# Changes to a nanobody against quinol monooxygenase YgiN

Target, quinol monooxygenase YgiN from Eubacteriales: MIIDLIKFTAKTDCIDSAIRAMKTQTAQNRRDEGCLMSHVFQSGRNPAELYMLLGWENREALEKHLAAPHDAEFRADMDDKIAGPPEFFDWTQLV

Starting nanobody, numbered sequentially along the chain: EVQLVESGGGLVQAGGSLRLSCAASGSTDGTLVSGWYRQAPGKQRVVVASIVVSGISGYSNSVKGRFTISRDNAKNTVYLQMNSLKPEDTAVYYCWLLKEGWETYWGQGTQVTVSS

The predicted pose of the binder on its target:
């Protein structure tokens, strides 16, 4: 399983709209072939800090997601809602 | 820095075909996905098609079956073959490229006009 964790820091006045965009993307991700998990989290200590956790069966599933129209739409929708570039975490599942 | 140069736009009658090209130059290492957006007059820019470096591609429902996206990795060029064109396809078409780390680049746009 390929694990992607992405941290988005929303602009203060865009927190709710960023959450809505991420919820929409989560629903669409779960329909993608080979999506094993798609979840969105909000930091309890900083409400502007939002996380997306994705699990893909293999590289082909991840690449189909990257080419999907809804992923392009999500990136465009998020660009004006975030305070800076998202942070990407390269993770290996240990258990 | 990446530069994107679009070509192949023009005026065509409904039912006709056009082929758009997008040549990428500069530091293209780390490219994840390239694609095409379009913007009709008075409307928001919307996705048309996307392709990853492996050749896996995706299409919006409005163009699926009529448009084909492809890439030539040796030339760093992405193509959009547009068949069975309709007046609704009239728009400025923008090439787009995403690199690792959310680095996004846009072309200047090329006009496509489909007359009835």
């Amino acid at each position: 399983m390929i694990i992607d964790l992405i941290k988005f820091t929303a602009k203060t006045d865009c927190i709710d709209s960023a959450i809505r965009a991420m919820k929409t993307q989560t629903a669409q991700n779960r329909r993608d072939e080979g999506c094993l998990m798609s979840h969105v989290f909000q930091s309890g200590r900083n409400p502007a800090e939002l996380y997306m956790l994705l699990g893909w069966e293999n590289r082909e599933a991840l690449e189909k997601h990257l080419a999907a129209p809804h992923d392009a739409e999500f990136r465009a929708d998020m660009d004006d809602k975030i305070a800076g570039p998202p942070e990407f975490f390269d993770w290996t599942q240990l258990v | 820095e990446v530069q994107l140069v679009e070509s192949g736009g023009g005026l065509v009658q409904a039912g006709g075909s056009l082929r758009l090209s997008c040549a990428a130059s500069g530091s293209t290492d780390g490219t994840l996905v390239s694609g095409w957006y379009r913007q009709a007059p008075g409307k928001q820019r919307v996705v048309v098609a996307s392709i990853v470096v492996s050749g896996i591609s995706g299409y919006s429902n409005s163009v699926k079956g009529r448009f084909t996206i492809s890439r030539d990795n040796a030339k760093n060029t992405v193509y959009l073959q547009m068949n069975s064109l309709k007046p609704e396809d009239t728009a400025v078409y923008y090439c787009w490229l995403l690199k690792e780390g959310w680095e996004t680049y846009w072309g200047q746009g090329t006009q496509v006009t489909v007359s009835s």

All structures and effects on binding were computed, not measured.

## Isoleucine at 33, leucine at 56, phenylalanine at 102

The nanobody received isoleucine in place of Val33 (CDR1), leucine in place of Ile56 (CDR2) and phenylalanine in place of Trp102 (CDR3). Val33 had grazed target Leu66 and Arg75, and Ile56 had met target Glu63 and Lys64. Trp102 had lain against target Phe8, Arg75, Pro86 and Phe88 and hydrogen-bonded to Asp79.

Predicted affinity fell sharply, and the parent sequence was kept. With no reliable pose, no single change could be blamed.

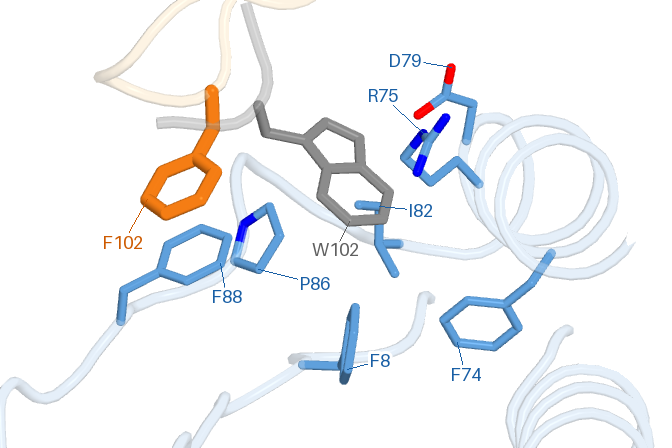
Phenylalanine (orange) in place of Trp102 (gray), overlaid on the parent pose near target Phe8, Arg75 and Phe88 (blue). Here and below, any dashes link polar atoms that lie close in one sampled model; the description keeps to bonds found in a majority of the models.

## Threonine at 52

Threonine was put in place of Val52, a CDR2 residue resting on the target's helical Glu63, Leu66 and Ala67.

The model estimated stronger binding, and this mutant became the parent sequence. Threonine packed against target Glu63 and hydrogen-bonded to it, probably helping by adding a hydroxyl while keeping valine's compact shape.

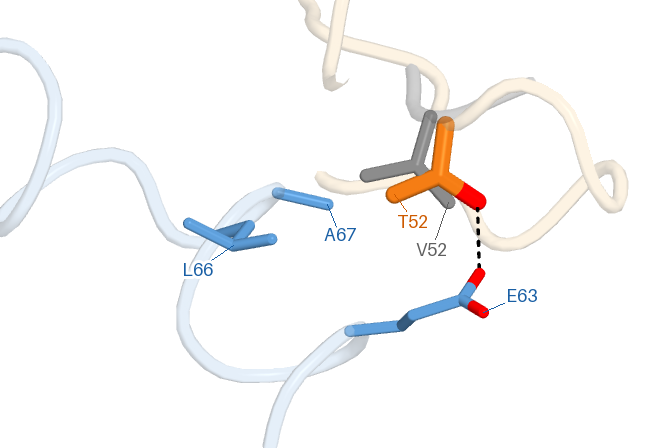
Threonine in place of Val52, with target Glu63, Leu66 and Ala67.

## Leucine at 52, lysine at 101

Leucine in place of Thr52, a partner of target Glu63, accompanied lysine in place of CDR3's Gly101, which had brushed target Phe88.

The pair was predicted to be strongly destabilizing and was dropped. No dependable pose emerged, although leucine could not have preserved threonine's hydrogen bond.

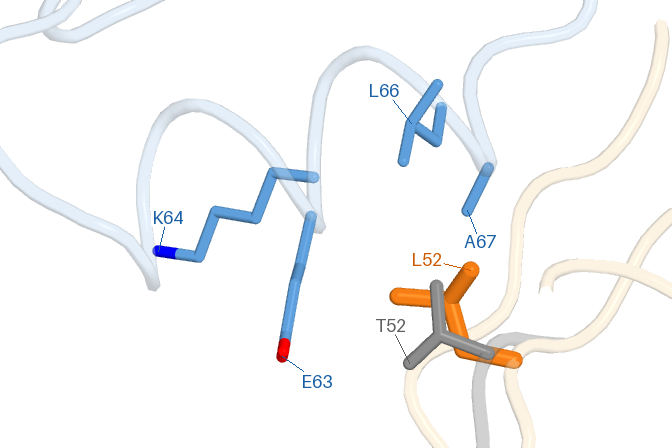
Leucine in place of Thr52, with target Glu63, Leu66 and Ala67.

## Threonine at 57, isoleucine at 98, alanine at 101

This mutant carried threonine in place of Ser57 (CDR2), isoleucine in place of Leu98 (CDR3) and alanine in place of Gly101. Leu98 had packed against target Arg75, while Ser57 and Gly101 had skimmed target Ala67 and Phe88, respectively.

A predicted loss of affinity left the parent sequence standing. The new residues made similar contacts, while nanobody Trp102 reached target Phe74 and lost its bond to Asp79. These shifts did not clearly explain the loss.

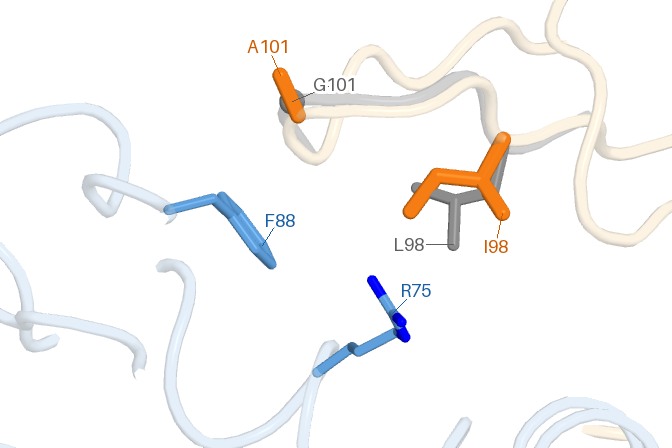
Isoleucine in place of Leu98 and alanine in place of Gly101, with target Arg75 and Phe88.

## Threonine at 50, glutamine at 54, asparagine at 57

CDR2 received threonine in place of Ser50, glutamine in place of Ser54 and asparagine in place of Ser57. Ser50 had rested on target Ala67, Ser57 had grazed it, and Ser54 had hydrogen-bonded to target Glu63.

Computed affinity dropped steeply, and the mutant was discarded. Its pose was uncertain, but enlarging these serines together may have crowded the target helix.

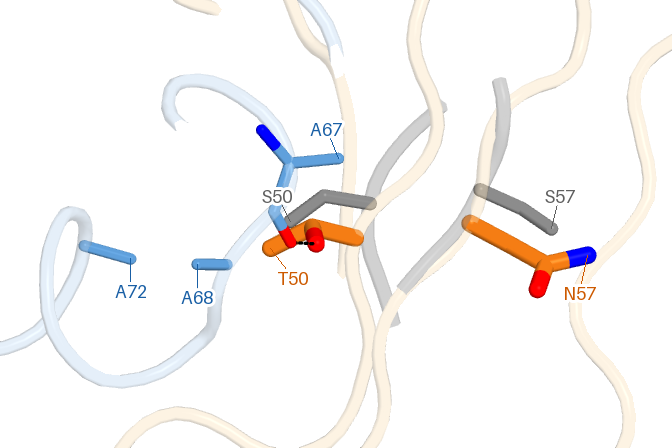
Threonine in place of Ser50 and asparagine in place of Ser57, with target Ala67, Ala68 and Ala72.

## Threonine at 57, asparagine at 96, isoleucine at 98

Threonine in place of Ser57 and isoleucine in place of Leu98 returned, now with asparagine in place of CDR3's Trp96. Both Trp96 and Leu98 had pressed against target Arg75.

The model estimated improved binding, and all three changes entered the parent sequence. Thr57 still grazed target Ala67 and Ile98 met Arg75, but Asn96 made no lasting contact. Nanobody Trp102 again traded target Asp79 for Phe74, while framework Tyr37 lost its bond to the target's Ala72 backbone and framework Val47 left target Glu73. Comparison with the earlier mutant suggested that replacing Trp96 or retaining Gly101 mattered, though the contacts did not show why.

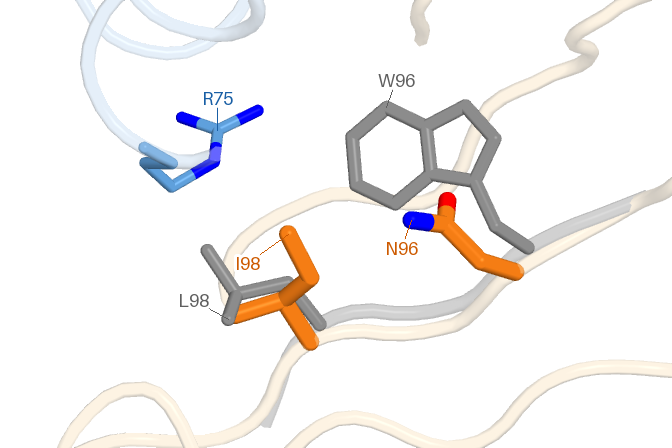
Isoleucine in place of Leu98 and asparagine in place of Trp96, with target Arg75.

## Tyrosine at 33, glycine at 59

Tyrosine in place of Val33 was paired with glycine in place of CDR2's Tyr59. Val33 had lightly touched target Leu66, Ala67 and Arg75, and Tyr59 had brushed target Pro69.

The computed verdict was severe destabilization, so neither was retained. Tyr33 only skimmed target Leu66, Ala72 and Arg75, and Gly59 stayed near Pro69. Such faint contacts left the cause unresolved.

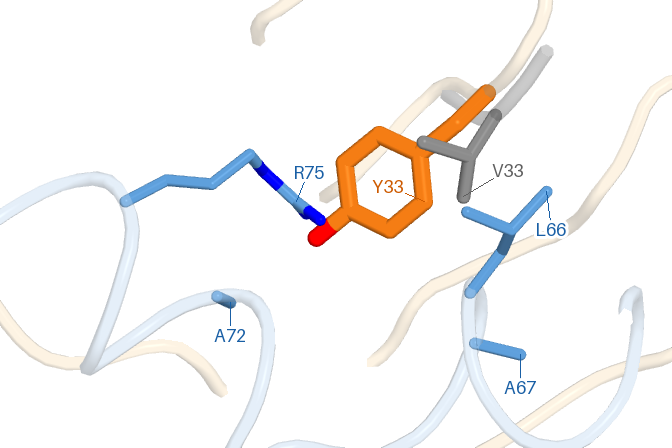
Tyrosine in place of Val33, with target Leu66, Ala67, Ala72 and Arg75.

## Leucine at 52

Leucine in place of Thr52, which had hydrogen-bonded to target Glu63, was now tested alone.

A large predicted loss ruled it out. Leucine packed against target Glu63 and Leu66 without the bond, and nanobody Val47 regained target Glu73. Since valine had also lacked that bond, leucine's longer shape probably added to the penalty.

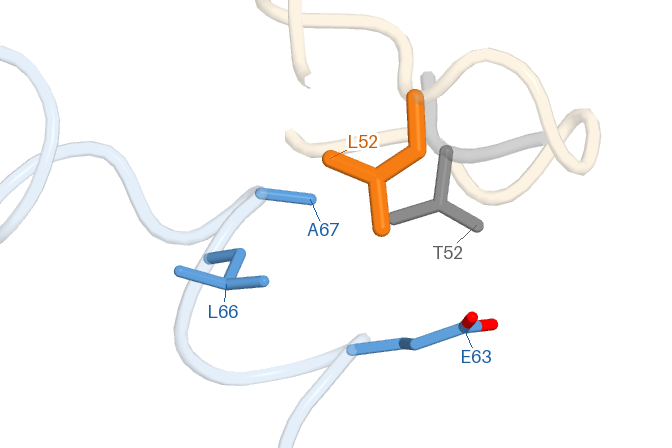
Leucine in place of Thr52, with target Glu63, Leu66 and Ala67.

## Alanine at 101

Alanine was put in place of Gly101, which had hovered near target Pro85, Pro86 and Phe88.

Predicted affinity stayed about level, and the parent sequence was unchanged. Alanine settled against target Phe88, where a methyl group apparently fitted but added little.

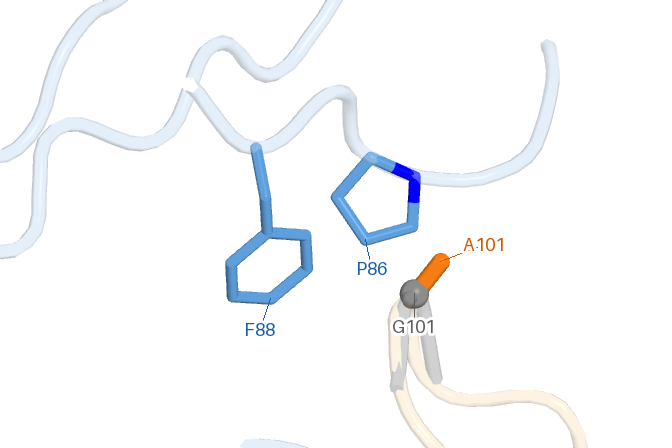
Alanine in place of Gly101, with target Pro86 and Phe88.

## Tyrosine at 52

Tyrosine in place of Thr52 put a different hydroxyl-bearing residue at the contact with target Glu63.

The model estimated much weaker binding, and threonine stayed. No trustworthy pose was found. The ring was probably too bulky to position its hydroxyl as threonine had.

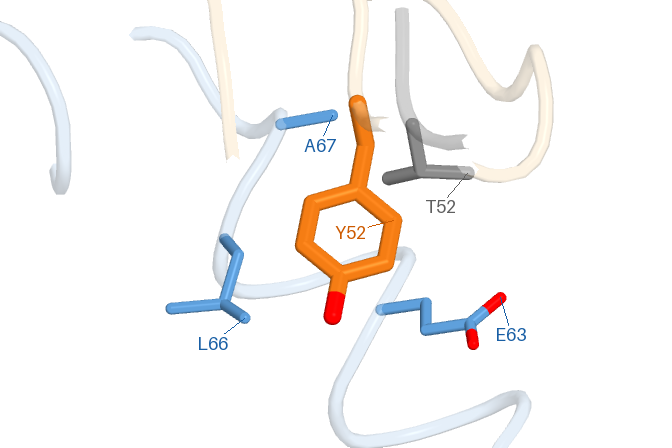
Tyrosine in place of Thr52, with target Glu63, Leu66 and Ala67.

## Leucine at 33, alanine at 101

Leucine in place of Val33 joined alanine in place of Gly101. Val33 had only brushed target Leu66, Ala67 and Arg75, and Gly101 target Pro85, Pro86 and Phe88.

The pair was predicted to stabilize binding and entered the parent sequence. Leu33 packed against target Leu66 and Ala67, Ala101 remained peripheral, and nanobody Tyr37 left target Ala72. Because alanine alone had been neutral, leucine's longer hydrophobic reach probably supplied the gain.

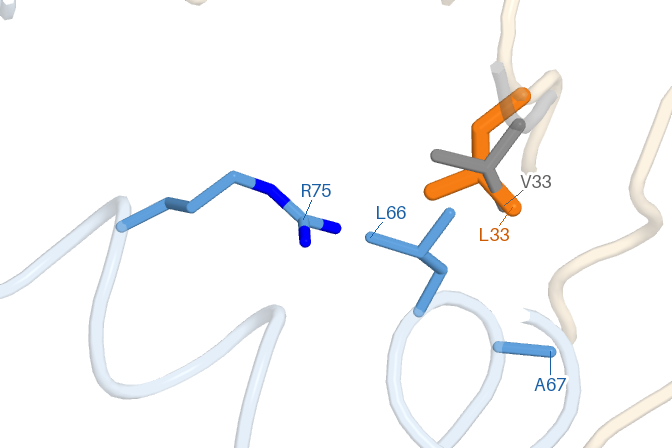
Leucine in place of Val33, with target Leu66, Ala67 and Arg75.

## Tyrosines at 101 and 102

Tyrosine was put in place of both Ala101 and Trp102. Ala101 had skirted target Pro85, Pro86 and Phe88, while Trp102 had nestled among target Phe8, Phe74, Arg75, Met78, Ile82, Pro86 and Phe88.

The mutant showed a predicted affinity loss and was set aside. Tyr101 met target Phe88 and hydrogen-bonded to Asp90, but Tyr102 retained only target Arg75 and Phe88. The new bond apparently could not offset the lost packing.

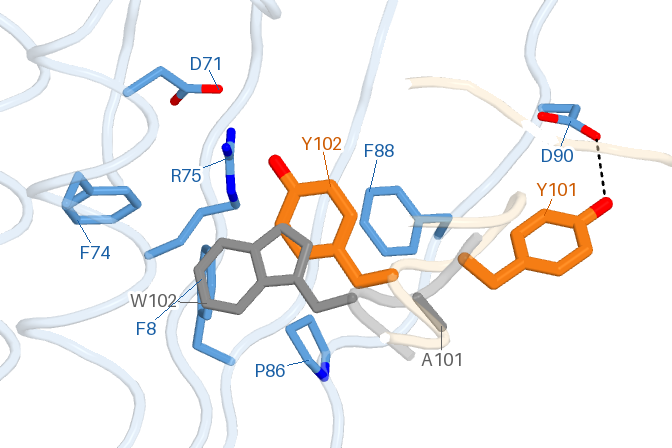
Tyrosines in place of Ala101 and Trp102, with target Arg75, Phe88 and Asp90.

## Valine at 33, tyrosine at 54, serine at 101

This mutant had valine in place of Leu33, tyrosine in place of Ser54 and serine in place of Ala101. Leu33 had lain on target Leu66 and Ala67, Ser54 had bonded to target Glu63, and Ala101 had grazed target Pro85, Pro86 and Phe88.

Computed affinity fell, and the parent sequence remained. Val33 made only glancing contact, Tyr54 met target Glu63 without bonding, and Ser101 stayed peripheral. Nanobody Leu32 gained target Leu66, while Ile56 lost target Glu60. Looser packing and the missing bond may both have contributed.

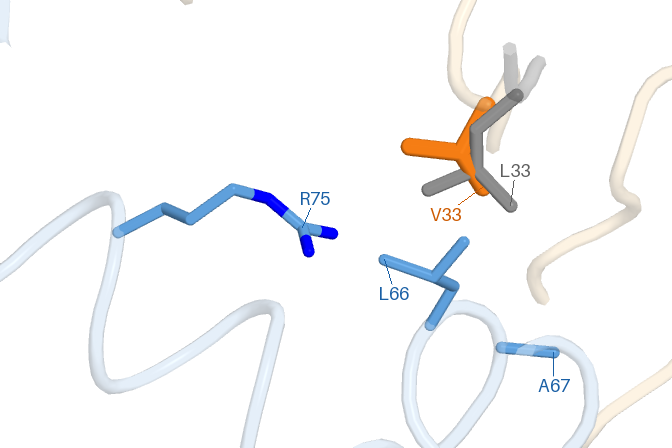
Valine in place of Leu33, with target Leu66, Ala67 and Arg75.

## Tyrosine at 102

Tyrosine alone was put in place of Trp102, which had filled the largely hydrophobic patch around target Phe8, Phe74 and Phe88.

The model estimated diminished binding, so tryptophan was retained. Tyrosine packed only against target Phe88, suggesting that a single ring could not span the surface covered by tryptophan's fused rings.

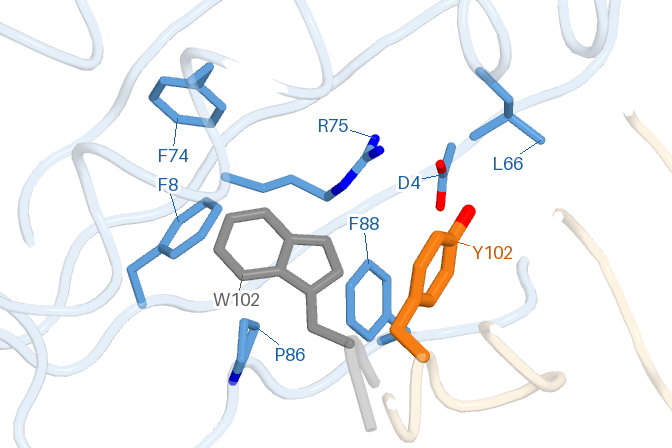
Tyrosine in place of Trp102, with target Phe8, Phe74, Arg75 and Phe88.

## Isoleucine at 59

Isoleucine was put in place of Tyr59, which had lightly touched target Pro69.

The change was computed to be roughly neutral and was not adopted. Isoleucine made the same faint contact, suggesting that this peripheral position did not require an aromatic ring.

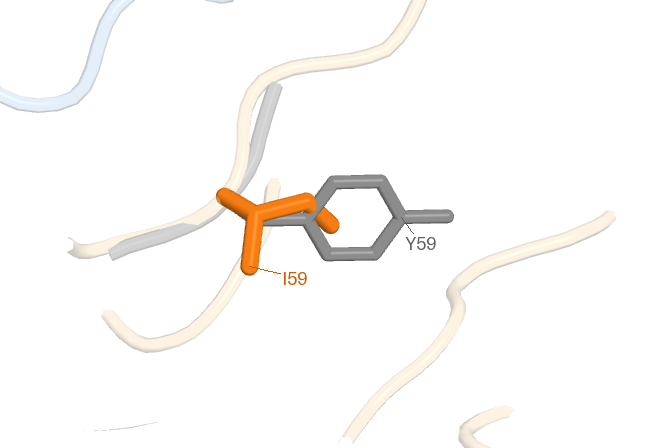
Isoleucine in place of Tyr59, with no target residue near enough to show.

## Lysine at 52

Lysine in place of Thr52 introduced a positive charge where threonine had bonded to the target's acidic Glu63.

The predicted loss was large, and the change was rejected. No convincing pose emerged. Despite its complementary charge, lysine was probably too long for a site that had also disfavored leucine and tyrosine.

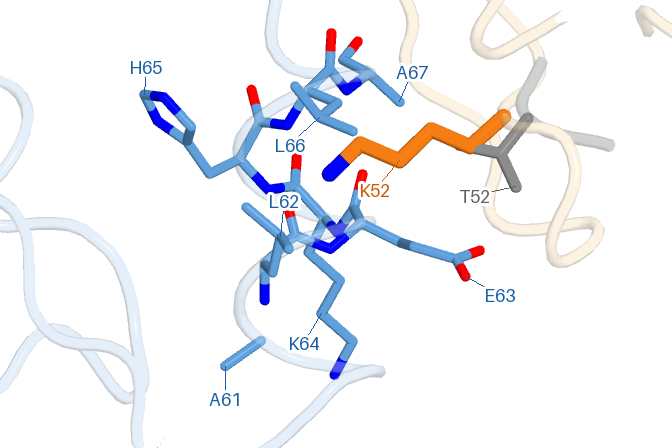
Lysine in place of Thr52, overlaid on the parent pose near target Glu63, Lys64 and Ala67.

## Threonine at 54

Threonine was put in place of Ser54, another hydrogen-bond partner of target Glu63.

Predicted affinity held roughly steady, and serine stayed. Threonine kept the bond and added packing against target Glu63, suggesting that the hydroxyl mattered more than the extra methyl.

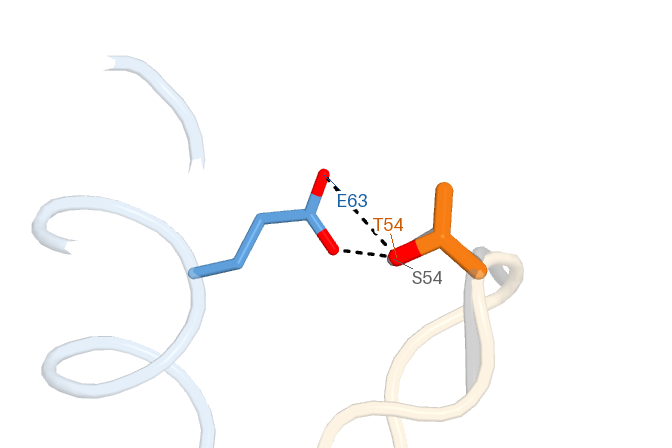
Threonine in place of Ser54, with target Glu63.

## Phenylalanine at 50, histidine at 54, glutamine at 102

The changes were phenylalanine in place of Ser50, histidine in place of Ser54 and glutamine in place of Trp102. The old residues had engaged target Ala67, Glu63 and the hydrophobic patch, respectively.

The model estimated far weaker binding, and none was kept. No credible pose emerged. Crowding at CDR2 and lost hydrophobic packing were both plausible causes.

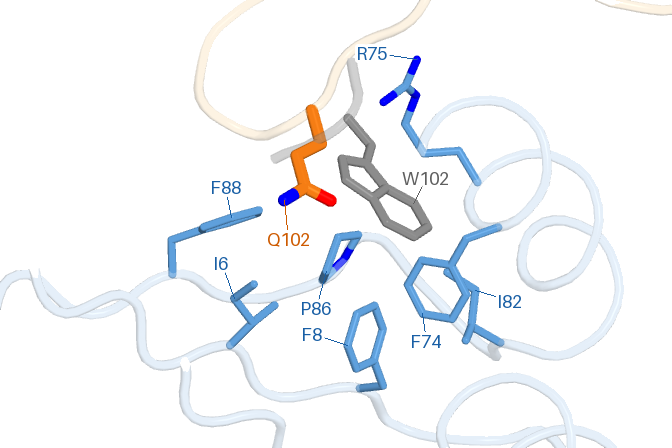
Glutamine in place of Trp102, overlaid on the parent pose near target Phe8, Phe74 and Phe88.

## Leucine at 56, methionine at 57, tyrosine at 98

This mutant combined leucine in place of Ile56, methionine in place of Thr57 and tyrosine in place of Ile98. Ile56 had met target Glu60, Glu63 and Lys64, Thr57 had grazed target Ala67, and Ile98 had rested on target Arg75.

The set was predicted to be strongly destabilizing and was dropped. Leu56 lost target Glu60 and nanobody Trp102 lost target Met78, while Met57 and Tyr98 kept their predecessors' contacts. These modest differences did not fully explain the decline.

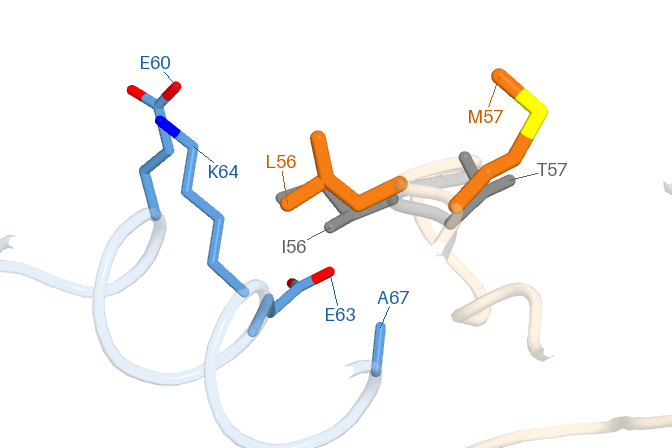
Leucine in place of Ile56 and methionine in place of Thr57, with target Glu60, Glu63, Lys64 and Ala67.

## What the target wants from a binder

The best design carried Leu33, Thr52, Thr57, Asn96, Ile98 and Ala101. It had a confidently modelled interface and was predicted to bind far better than the starting nanobody.

Its sequence was: EVQLVESGGGLVQAGGSLRLSCAASGSTDGTLLSGWYRQAPGKQRVVVASITVSGITGYSNSVKGRFTISRDNAKNTVYLQMNSLKPEDTAVYYCNLIKEAWETYWGQGTQVTVSS

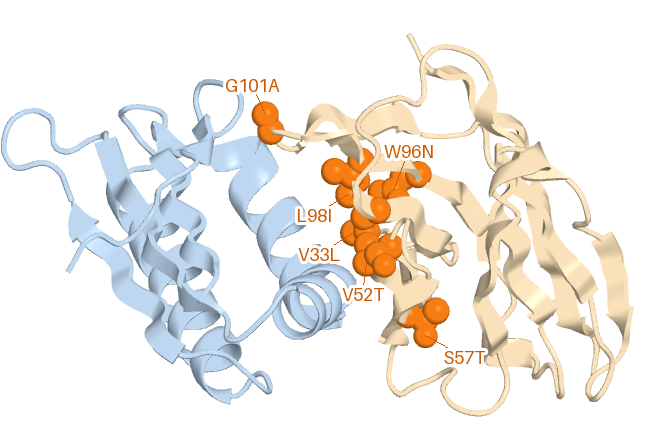
The final complex, with the target pale blue, the nanobody pale orange and changed side chains as orange spheres.

The predictions favored small hydroxyl-bearing residues facing target Glu63: threonine at nanobody position 52 and serine or threonine at 54. They favored leucine at 33, against target Leu66 and Ala67, and tryptophan at 102, across the hydrophobic patch around target Phe8, Phe74 and Phe88.

Nanobody Val47, Ser50, Ile56 and Ile98 completed the interface along the target's helical surface, although none was varied alone. Isoleucine at 59 and alanine at 101 were tolerated.

The predictions argued most clearly against long or bulky residues at 52, even with a suitable charge or hydroxyl, and against shrinking Trp102. Bulkier replacements for Ser50 and Ser54 also fared poorly, but were tested only alongside other changes.